Scientist: A tyrosine, with an arginine right beside it, sits on a helical stretch of our target, the T6SS transcription factor RovC-like DNA binding domain-containing protein from Alphaproteobacteria. The binder is an antibody Fv.

The target, possibly one domain of the full protein, is: MGQADFLDEPPHSEHLTEYDRAHFETYLRLLDAEADAAHWAEAVRMIFGLDPEEQPDRAQHIHQTHLARAHWMTENGYRDLLRSAYH

The starting design is: VH: QVQLVQSGAEVKKPGASVKVSCKAFGYTFTFYLAHWVRQAPGQGLEWVGWIIFSYSYANYAQKFQGRVTMTRDTSISTAYMELSRLRSDDTAVYYCARDDDDPEEDEPEMYWGQGTMVTVSS VL: DIQMTQSPSSVSASVGDRVTIACRASQSIGSNLNWYQQRPGKAPQLLIYAASNLESGVPSRFSGSGSGTDFTLTINSLQPEDFATYYCQQDKKSPLTFGGGTKLEIK

This is the structural model for those sequences.
Amino acid sequence: MGQADFLDEPPHSEHLTEYDRAHFETYLRLLDAEADAAHWAEAVRMIFGLDPEEQPDRAQHIHQTHLARAHWMTENGYRDLLRSAYH
Amino acid sequence: QVQLVQSGAEVKKPGASVKVSCKAFGYTFTFYLAHWVRQAPGQGLEWVGWIIFSYSYANYAQKFQGRVTMTRDTSISTAYMELSRLRSDDTAVYYCARDDDDPEEDEPEMYWGQGTMVTVSS
Amino acid sequence: DIQMTQSPSSVSASVGDRVTIACRASQSIGSNLNWYQQRPGKAPQLLIYAASNLESGVPSRFSGSGSGTDFTLTINSLQPEDFATYYCQQDKKSPLTFGGGTKLEIK
Repeated sequence: MGQADFLDEPPHSEHLTEYDRAHFETYLRLLDAEADAAHWAEAVRMIFGLDPEEQPDRAQHIHQTHLARAHWMTENGYRDLLRSAYH
Repeated sequence: QVQLVQSGAEVKKPGASVKVSCKAFGYTFTFYLAHWVRQAPGQGLEWVGWIIFSYSYANYAQKFQGRVTMTRDTSISTAYMELSRLRSDDTAVYYCARDDDDPEEDEPEMYWGQGTMVTVSS
Repeated sequence: DIQMTQSPSSVSASVGDRVTIACRASQSIGSNLNWYQQRPGKAPQLLIYAASNLESGVPSRFSGSGSGTDFTLTINSLQPEDFATYYCQQDKKSPLTFGGGTKLEIK
């Protein structure tokens, strides 16, 4: 199955990026899954469309980096998060 | 116009829990932050946290981490804040506030509930 | 956490006076600073967002200025309805934090 256009890591920035804006729902779904104590492999399969058994190190890395960016957004980019919810 | 109506005043003993509700009436977008802000008698405002109304994720001030839980029920347009292991310095008016930023408006929209007095006394 | 220091804690003034209220952040918050007005027994109301922008319906006698760490709310030609408590609040980083408030009283 195809995957969405995900990078292995979101671009690093002190500001919200175009990549971030294109993936807001992904970040929110990751936060939702974390709040429900979902296993990272299930989150990766459901959210990124990746098979965590095929490339487990890469899949775990994608999960870790995107979840970290999602947390950064809730702490530093929440105004932009609100604004993007209407797009 | 959006109106936020909160549950009534509560009197609790130390060690108990309280759950305050905040129901939205009127035209409502499905994505916004529901903030909770408290104000002890004669004191200033203190942010407790927020919840993303469309999702289950919430963000809490560190001093309340482990004691506060914010939830919502989208079917009845209601946000909740539960505070556990109450102590006398939790006595305050608790406000909910809806915070959204509609890009078709040039400004943020902020709506406040009327406040809920929670008194913690032995 | 970003601490917000507000001064003065209270001020007495007359109708027609000009009042300024200062707010200082413990670290740079850019322009992520809001001002709220709270009348006795009422919920706070948003007055100014992003340091200098007036919320819809707020009279033009209110103005905000500043960026970084130092911010000012100015009320020109005070009216009777302006006697209230004013709070600054940063929304740059969680946790969101308020200043201690400035109570504006009639002289």

How should I read the effects of mutating it?

Colleague: Every structure is a computed prediction, and every outcome is calculated from its interface rather than measured. H: and L: mark the binder's heavy and light chains, unprefixed residues are the target's, and numbering runs sequentially along each chain.

Scientist: The first step is H:D100W/L:D91T, replacing aspartates in CDR-H3 and CDR-L3. What happens?

Colleague: The starting design has no reliable placement on the target, so neither aspartate has contacts to assign. The pair gives a predicted loss, and the placement stays uncertain.

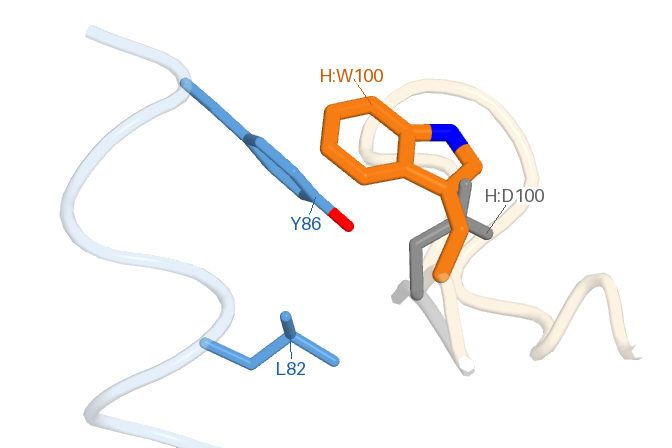
H:D100W is shown with Leu82 and Tyr86, with the old side chain gray, the new one orange and target residues blue. Each close-up shows one of several predicted models, with close polar atoms joined by dashes; some don't hold up in repeat predictions, and the text doesn't count them.

Scientist: Back on the starting design, what about L:K93V in CDR-L3?

Colleague: The lysine's partners are unknown, and trading it for a small hydrophobic residue brings a predicted loss. No trustworthy interface emerges to explain it.

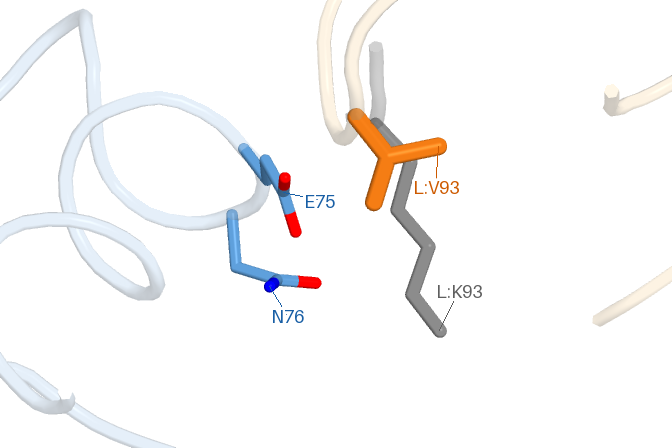
L:K93V is shown with the target's Glu75 and Asn76.

Scientist: And H:I52V/H:Y57G, which trims side chains in CDR-H2?

Colleague: Neither original residue can be placed against the target. A loss is predicted here too, and with the complex still unresolved, I cannot divide it between the mutations.

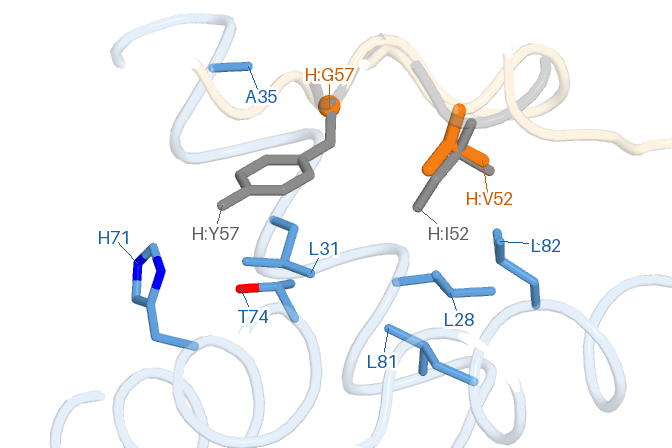
H:I52V/H:Y57G appears with target residues including Leu31, His71, Thr74 and Leu81.

Scientist: What does L:D91F do on its own?

Colleague: It swaps an aspartate of unknown contacts for an aromatic ring, and the result is a predicted loss. Where the ring would sit remains unclear.

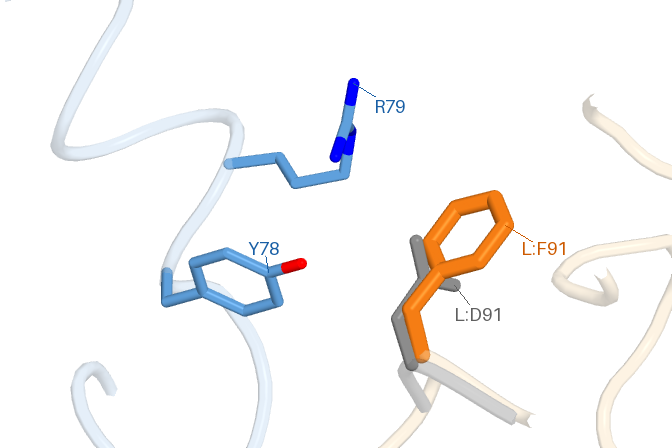
L:D91F is drawn with the target's Tyr78 and Arg79.

Scientist: H:F31E/H:D99F puts an acid into CDR-H1 and a ring into CDR-H3. How does that fare?

Colleague: I have no dependable contacts for either old residue. The combination is a predicted loss against the start, again without a settled orientation.

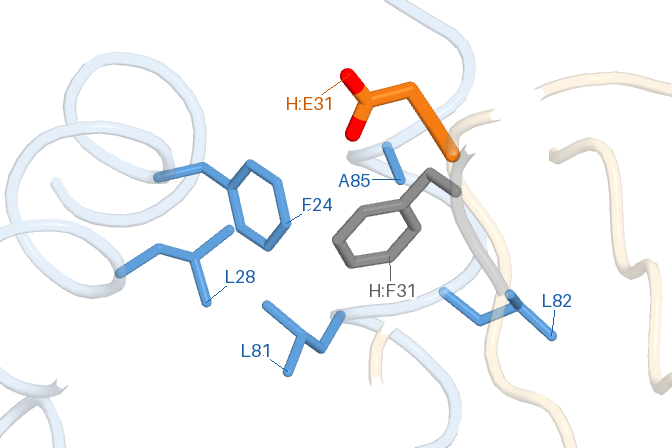
H:F31E is shown with the target's Phe24, Leu28, Leu81, Leu82 and Ala85.

Scientist: What about H:W50S/L:S94K?

Colleague: That removes a large ring from CDR-H2 and adds a positive charge to CDR-L3, at positions whose partners are undefined. The prediction is a loss, with no structure firm enough to say why.

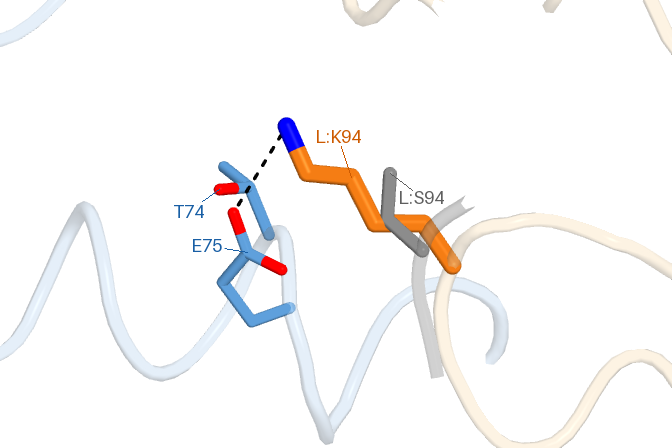
L:S94K appears with the target's Thr74 and Glu75.

Scientist: And H:S56G, in CDR-H2?

Colleague: The serine has no assignable contacts, and removing its side chain leads to a predicted loss. The binder's position is still in doubt.

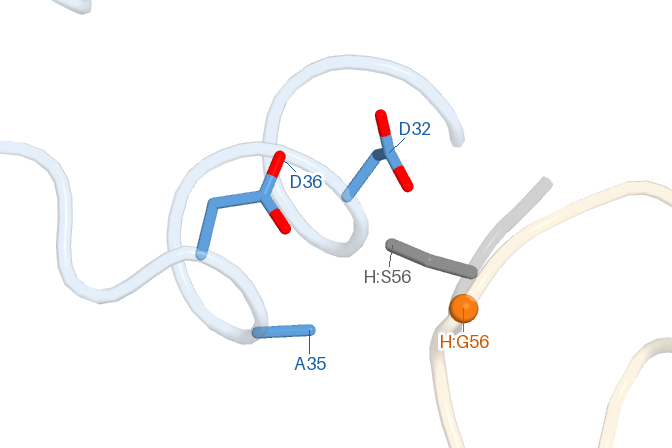
H:S56G is drawn with the target's Asp32, Ala35 and Asp36.

Scientist: L:D91M offers a flexible hydrophobic side chain. What comes of it?

Colleague: Replacing that same unplaced aspartate yields a predicted loss and no clear complex. Threonine, phenylalanine and methionine here all appear in losing designs, so the acid may matter, although threonine comes with another mutation.

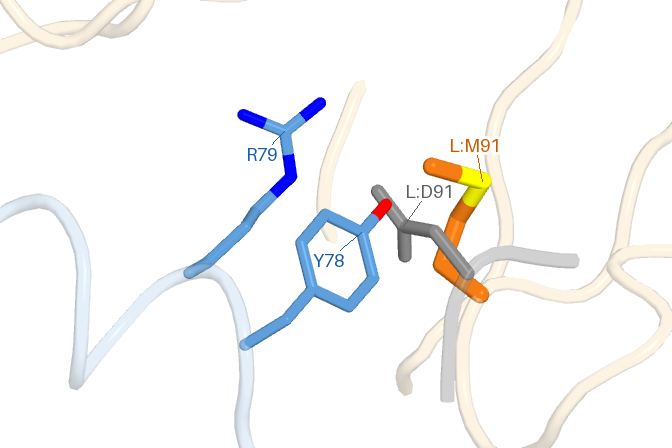
L:D91M is shown with the target's Tyr78 and Arg79.

Scientist: The start is still the best design so far. What does H:D100S do to it?

Colleague: This aspartate, with no known partners, lies in a very acidic CDR-H3. Serine brings a predicted gain and is carried forward. The binder now has a credible placement, yet H:Ser100 only grazes Arg79 and Leu82, so its own contacts explain little. Shedding a charge may ease repulsion within the loop. Since tryptophan here is part of a losing pair, small size may count too.

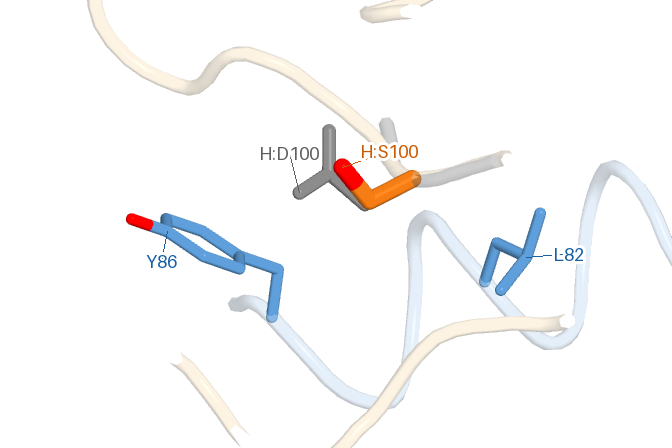
H:D100S appears with the target's Leu82 and Tyr86.

Scientist: What about the same change next door, H:D99S?

Colleague: In the best design so far, H:Asp99 forms a salt bridge with Arg79. Replacing it causes a large predicted loss, so the aspartate stays. With serine the placement becomes unreliable again, which suggests that the charge pair helps anchor this version of the binder. Neighboring aspartates can have very different jobs.

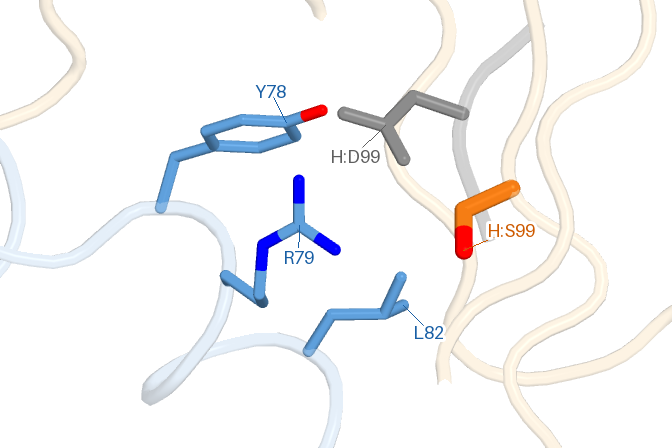
H:D99S is drawn with the target's Tyr78, Arg79 and Leu82.

Scientist: The next step is H:S56R/H:D101Y. What do those positions do?

Colleague: H:Ser56 hydrogen-bonds to Asp32 through both backbone and side chain, while H:Asp101 rests against Arg83 and forms a salt bridge with it. Together the mutations give a predicted gain, and both are kept.

H:Arg56 preserves the backbone bond, lies against Asp32 and makes salt bridges to Asp32 and Asp36. H:Tyr101 gives up the salt bridge but settles against Leu82, Arg83 and Tyr86. A long positive side chain plausibly suits the acidic patch, and a ring can cover the helix's nonpolar surface. Neither mutation appears alone, so the credit belongs to the pair.

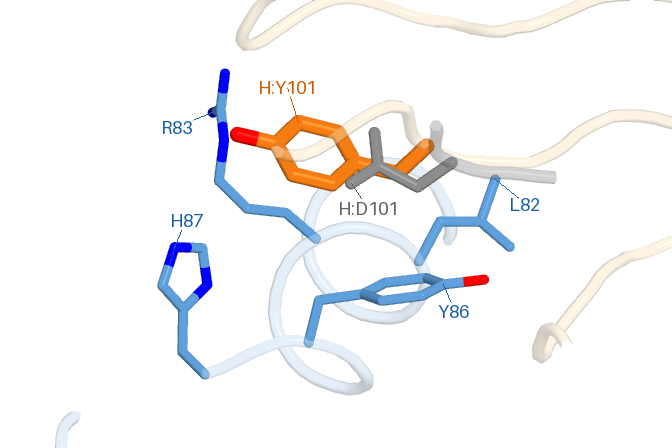
H:D101Y is shown with the target's Leu82, Arg83, Tyr86 and His87.

Scientist: On that design, how does H:P108F in CDR-H3 turn out?

Colleague: The proline makes only glancing contact with Arg79. A gain is predicted for phenylalanine, making this the best design so far. The ring presses against Arg79, Leu82 and Arg83, probably filling space that proline cannot reach. Arginine's hydrocarbon stem and flat charged head both make good surfaces for an aromatic ring.

The wider interface shifts too, which may contribute. H:His35 now meets Tyr78, H:Trp50 meets Leu81, and H:Asn59 hydrogen-bonds to the Thr74 backbone. Meanwhile H:Phe31 leaves Leu81, and H:Asp106 loses its salt bridge with Arg83.

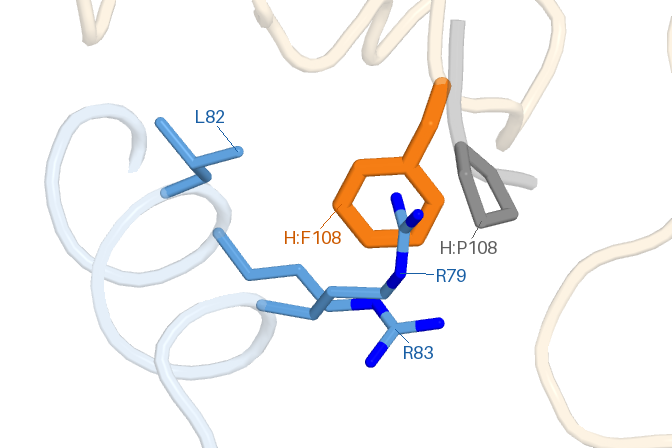
H:P108F appears with the target's Arg79, Leu82 and Arg83.

Scientist: With those rings in place, what does H:D99S do?

Colleague: H:Asp99 now sits against Tyr78 and hydrogen-bonds to it. Serine is a predicted loss, milder than before, and is dropped. It only brushes Tyr78 and Leu82, and the bond from H:Asn59 to Thr74 disappears. The shorter side chain seems to reach Tyr78 less readily.

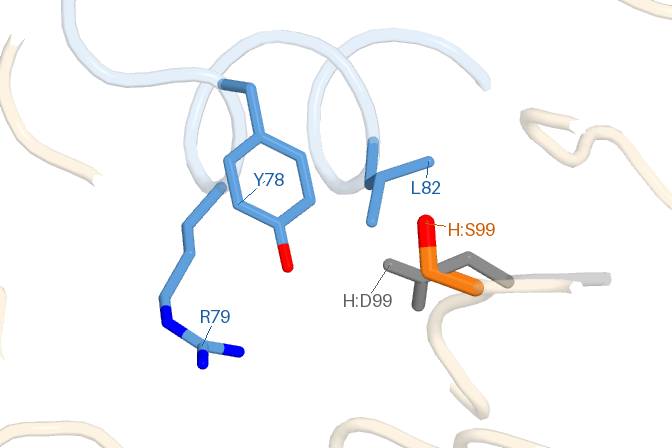
H:D99S is shown with the target's Tyr78, Arg79 and Leu82.

Scientist: And H:P103V, further along that loop?

Colleague: H:Pro103 lies against Tyr86. The mutation produces a predicted loss, so proline remains. Valine still contacts Tyr86, but the hydrogen bond from L:Asn34 to Arg79 is gone. The local contact doesn't explain the result; perhaps proline's rigidity holds the loop in a shape that supports contacts elsewhere.

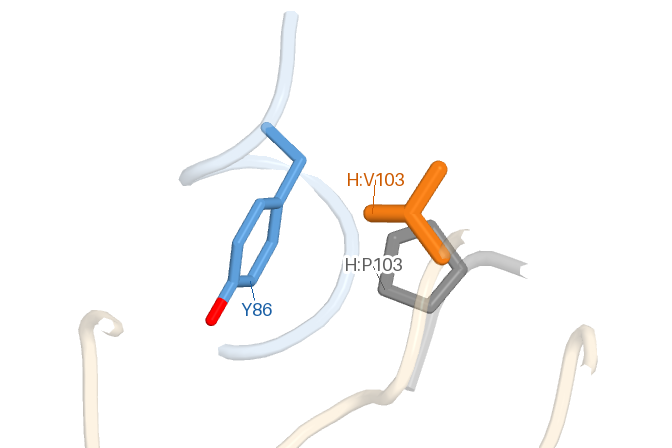
H:P103V is drawn with the target's Tyr86.

Scientist: What about the combination H:D99S/L:S94V?

Colleague: H:Asp99 has its contact and hydrogen bond with Tyr78, while L:Ser94 touches Glu75 and bonds to it backbone to backbone. The prediction is essentially unchanged, and neither mutation is adopted.

This time H:Ser99 does hydrogen-bond to Tyr78, and L:Val94 keeps the same interactions with Glu75. H:Phe31 and H:Leu33 pick up Leu81, and H:His35 gains a hydrogen bond to Tyr78. Against that, H:Asn59 loses its bond to Thr74, and L:Lys92 its backbone bond to Gly77. These changes may cancel out. Valine appears to offset the serine's cost, but its effect alone is unknown.

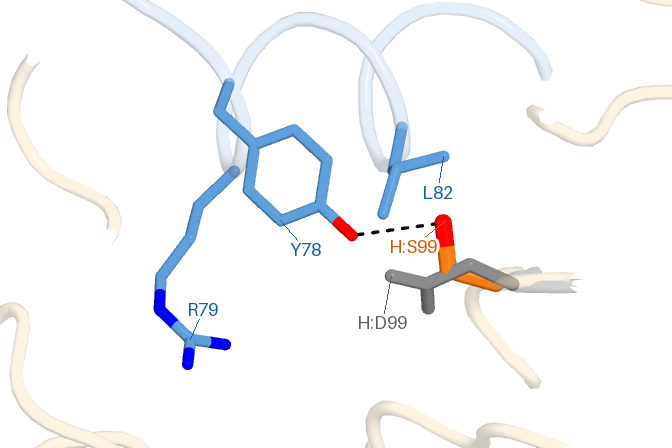
H:D99S appears with the target's Tyr78, Arg79 and Leu82.

Scientist: What if that side chain goes altogether, with H:D99G?

Colleague: The aspartate is again holding Tyr78, and removing it gives a predicted loss. Glycine scarcely reaches Tyr78 or Leu82. H:Leu33 moves from Leu82 to Leu81, H:His35 bonds to Tyr78, and H:Asp106 regains its salt bridge with Arg83, but H:Asn59 and L:Asn34 lose their hydrogen bonds to the target. Those rearrangements apparently cannot replace a direct bond from this position to Tyr78.

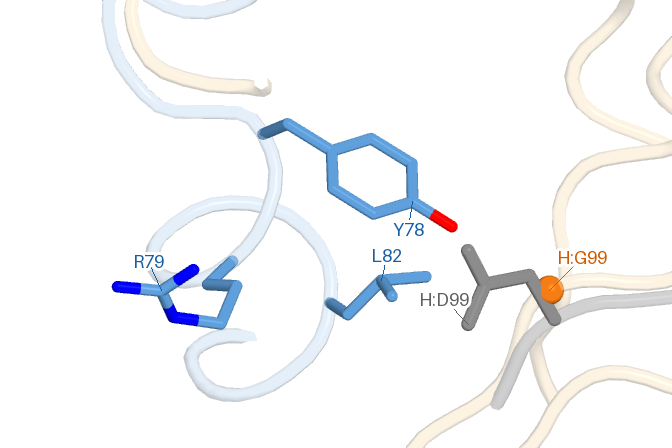
H:D99G is drawn with the target's Tyr78, Arg79 and Leu82.

Scientist: Which design comes out best overall?

Colleague: The one carrying H:S56R/H:D100S/H:D101Y/H:P108F, with the light chain unchanged. It shows a large predicted gain over the start and a confidently modelled interface, though whether it really binds is unknown.

Its sequence is: VH: QVQLVQSGAEVKKPGASVKVSCKAFGYTFTFYLAHWVRQAPGQGLEWVGWIIFSYRYANYAQKFQGRVTMTRDTSISTAYMELSRLRSDDTAVYYCARDSYDPEEDEFEMYWGQGTMVTVSS VL: DIQMTQSPSSVSASVGDRVTIACRASQSIGSNLNWYQQRPGKAPQLLIYAASNLESGVPSRFSGSGSGTDFTLTINSLQPEDFATYYCQQDKKSPLTFGGGTKLEIK

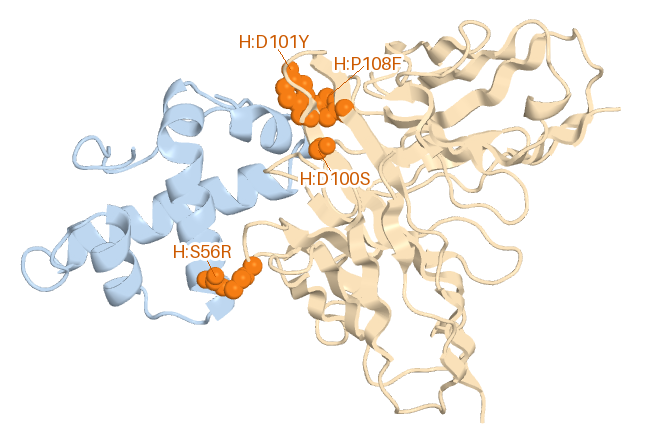
The whole final complex is shown with the target pale blue, the binder pale orange and the side chains that differ from the start as orange spheres.

Scientist: So what does this target want from a binder?

Colleague: The predictions favor polar partners for Tyr78 and Arg79, surrounded by close packing. H:Asp99 hydrogen-bonds to Tyr78, which also meets H:Leu33, H:His35 and L:Leu96, while Arg79 takes a salt bridge from L:Asp91 and a hydrogen bond from L:Asn34. Along that helix they favor the rings of H:Phe108 and H:Tyr101 over Leu82 and Arg83, with a small neutral H:Ser100 and a rigid H:Pro103 by Tyr86. Asp32 and Asp36 appear to suit a positive residue such as H:Arg56, though its evidence is shared with H:Tyr101.

The aromatics H:Phe31, H:Trp50, H:Tyr55 and H:Tyr57 cover the adjoining surface, including Phe24, Leu28, Leu31 and Leu81, and the CDR-L3 backbone bonds to Glu75 and Gly77. The predictions argue against shortening H:Asp99 on its own, making L:Asp91 hydrophobic or exchanging H:Pro103 for valine. They favor judging each acid by its surroundings, keeping those that engage Tyr78 and Arg79 while letting others give way to a better fit.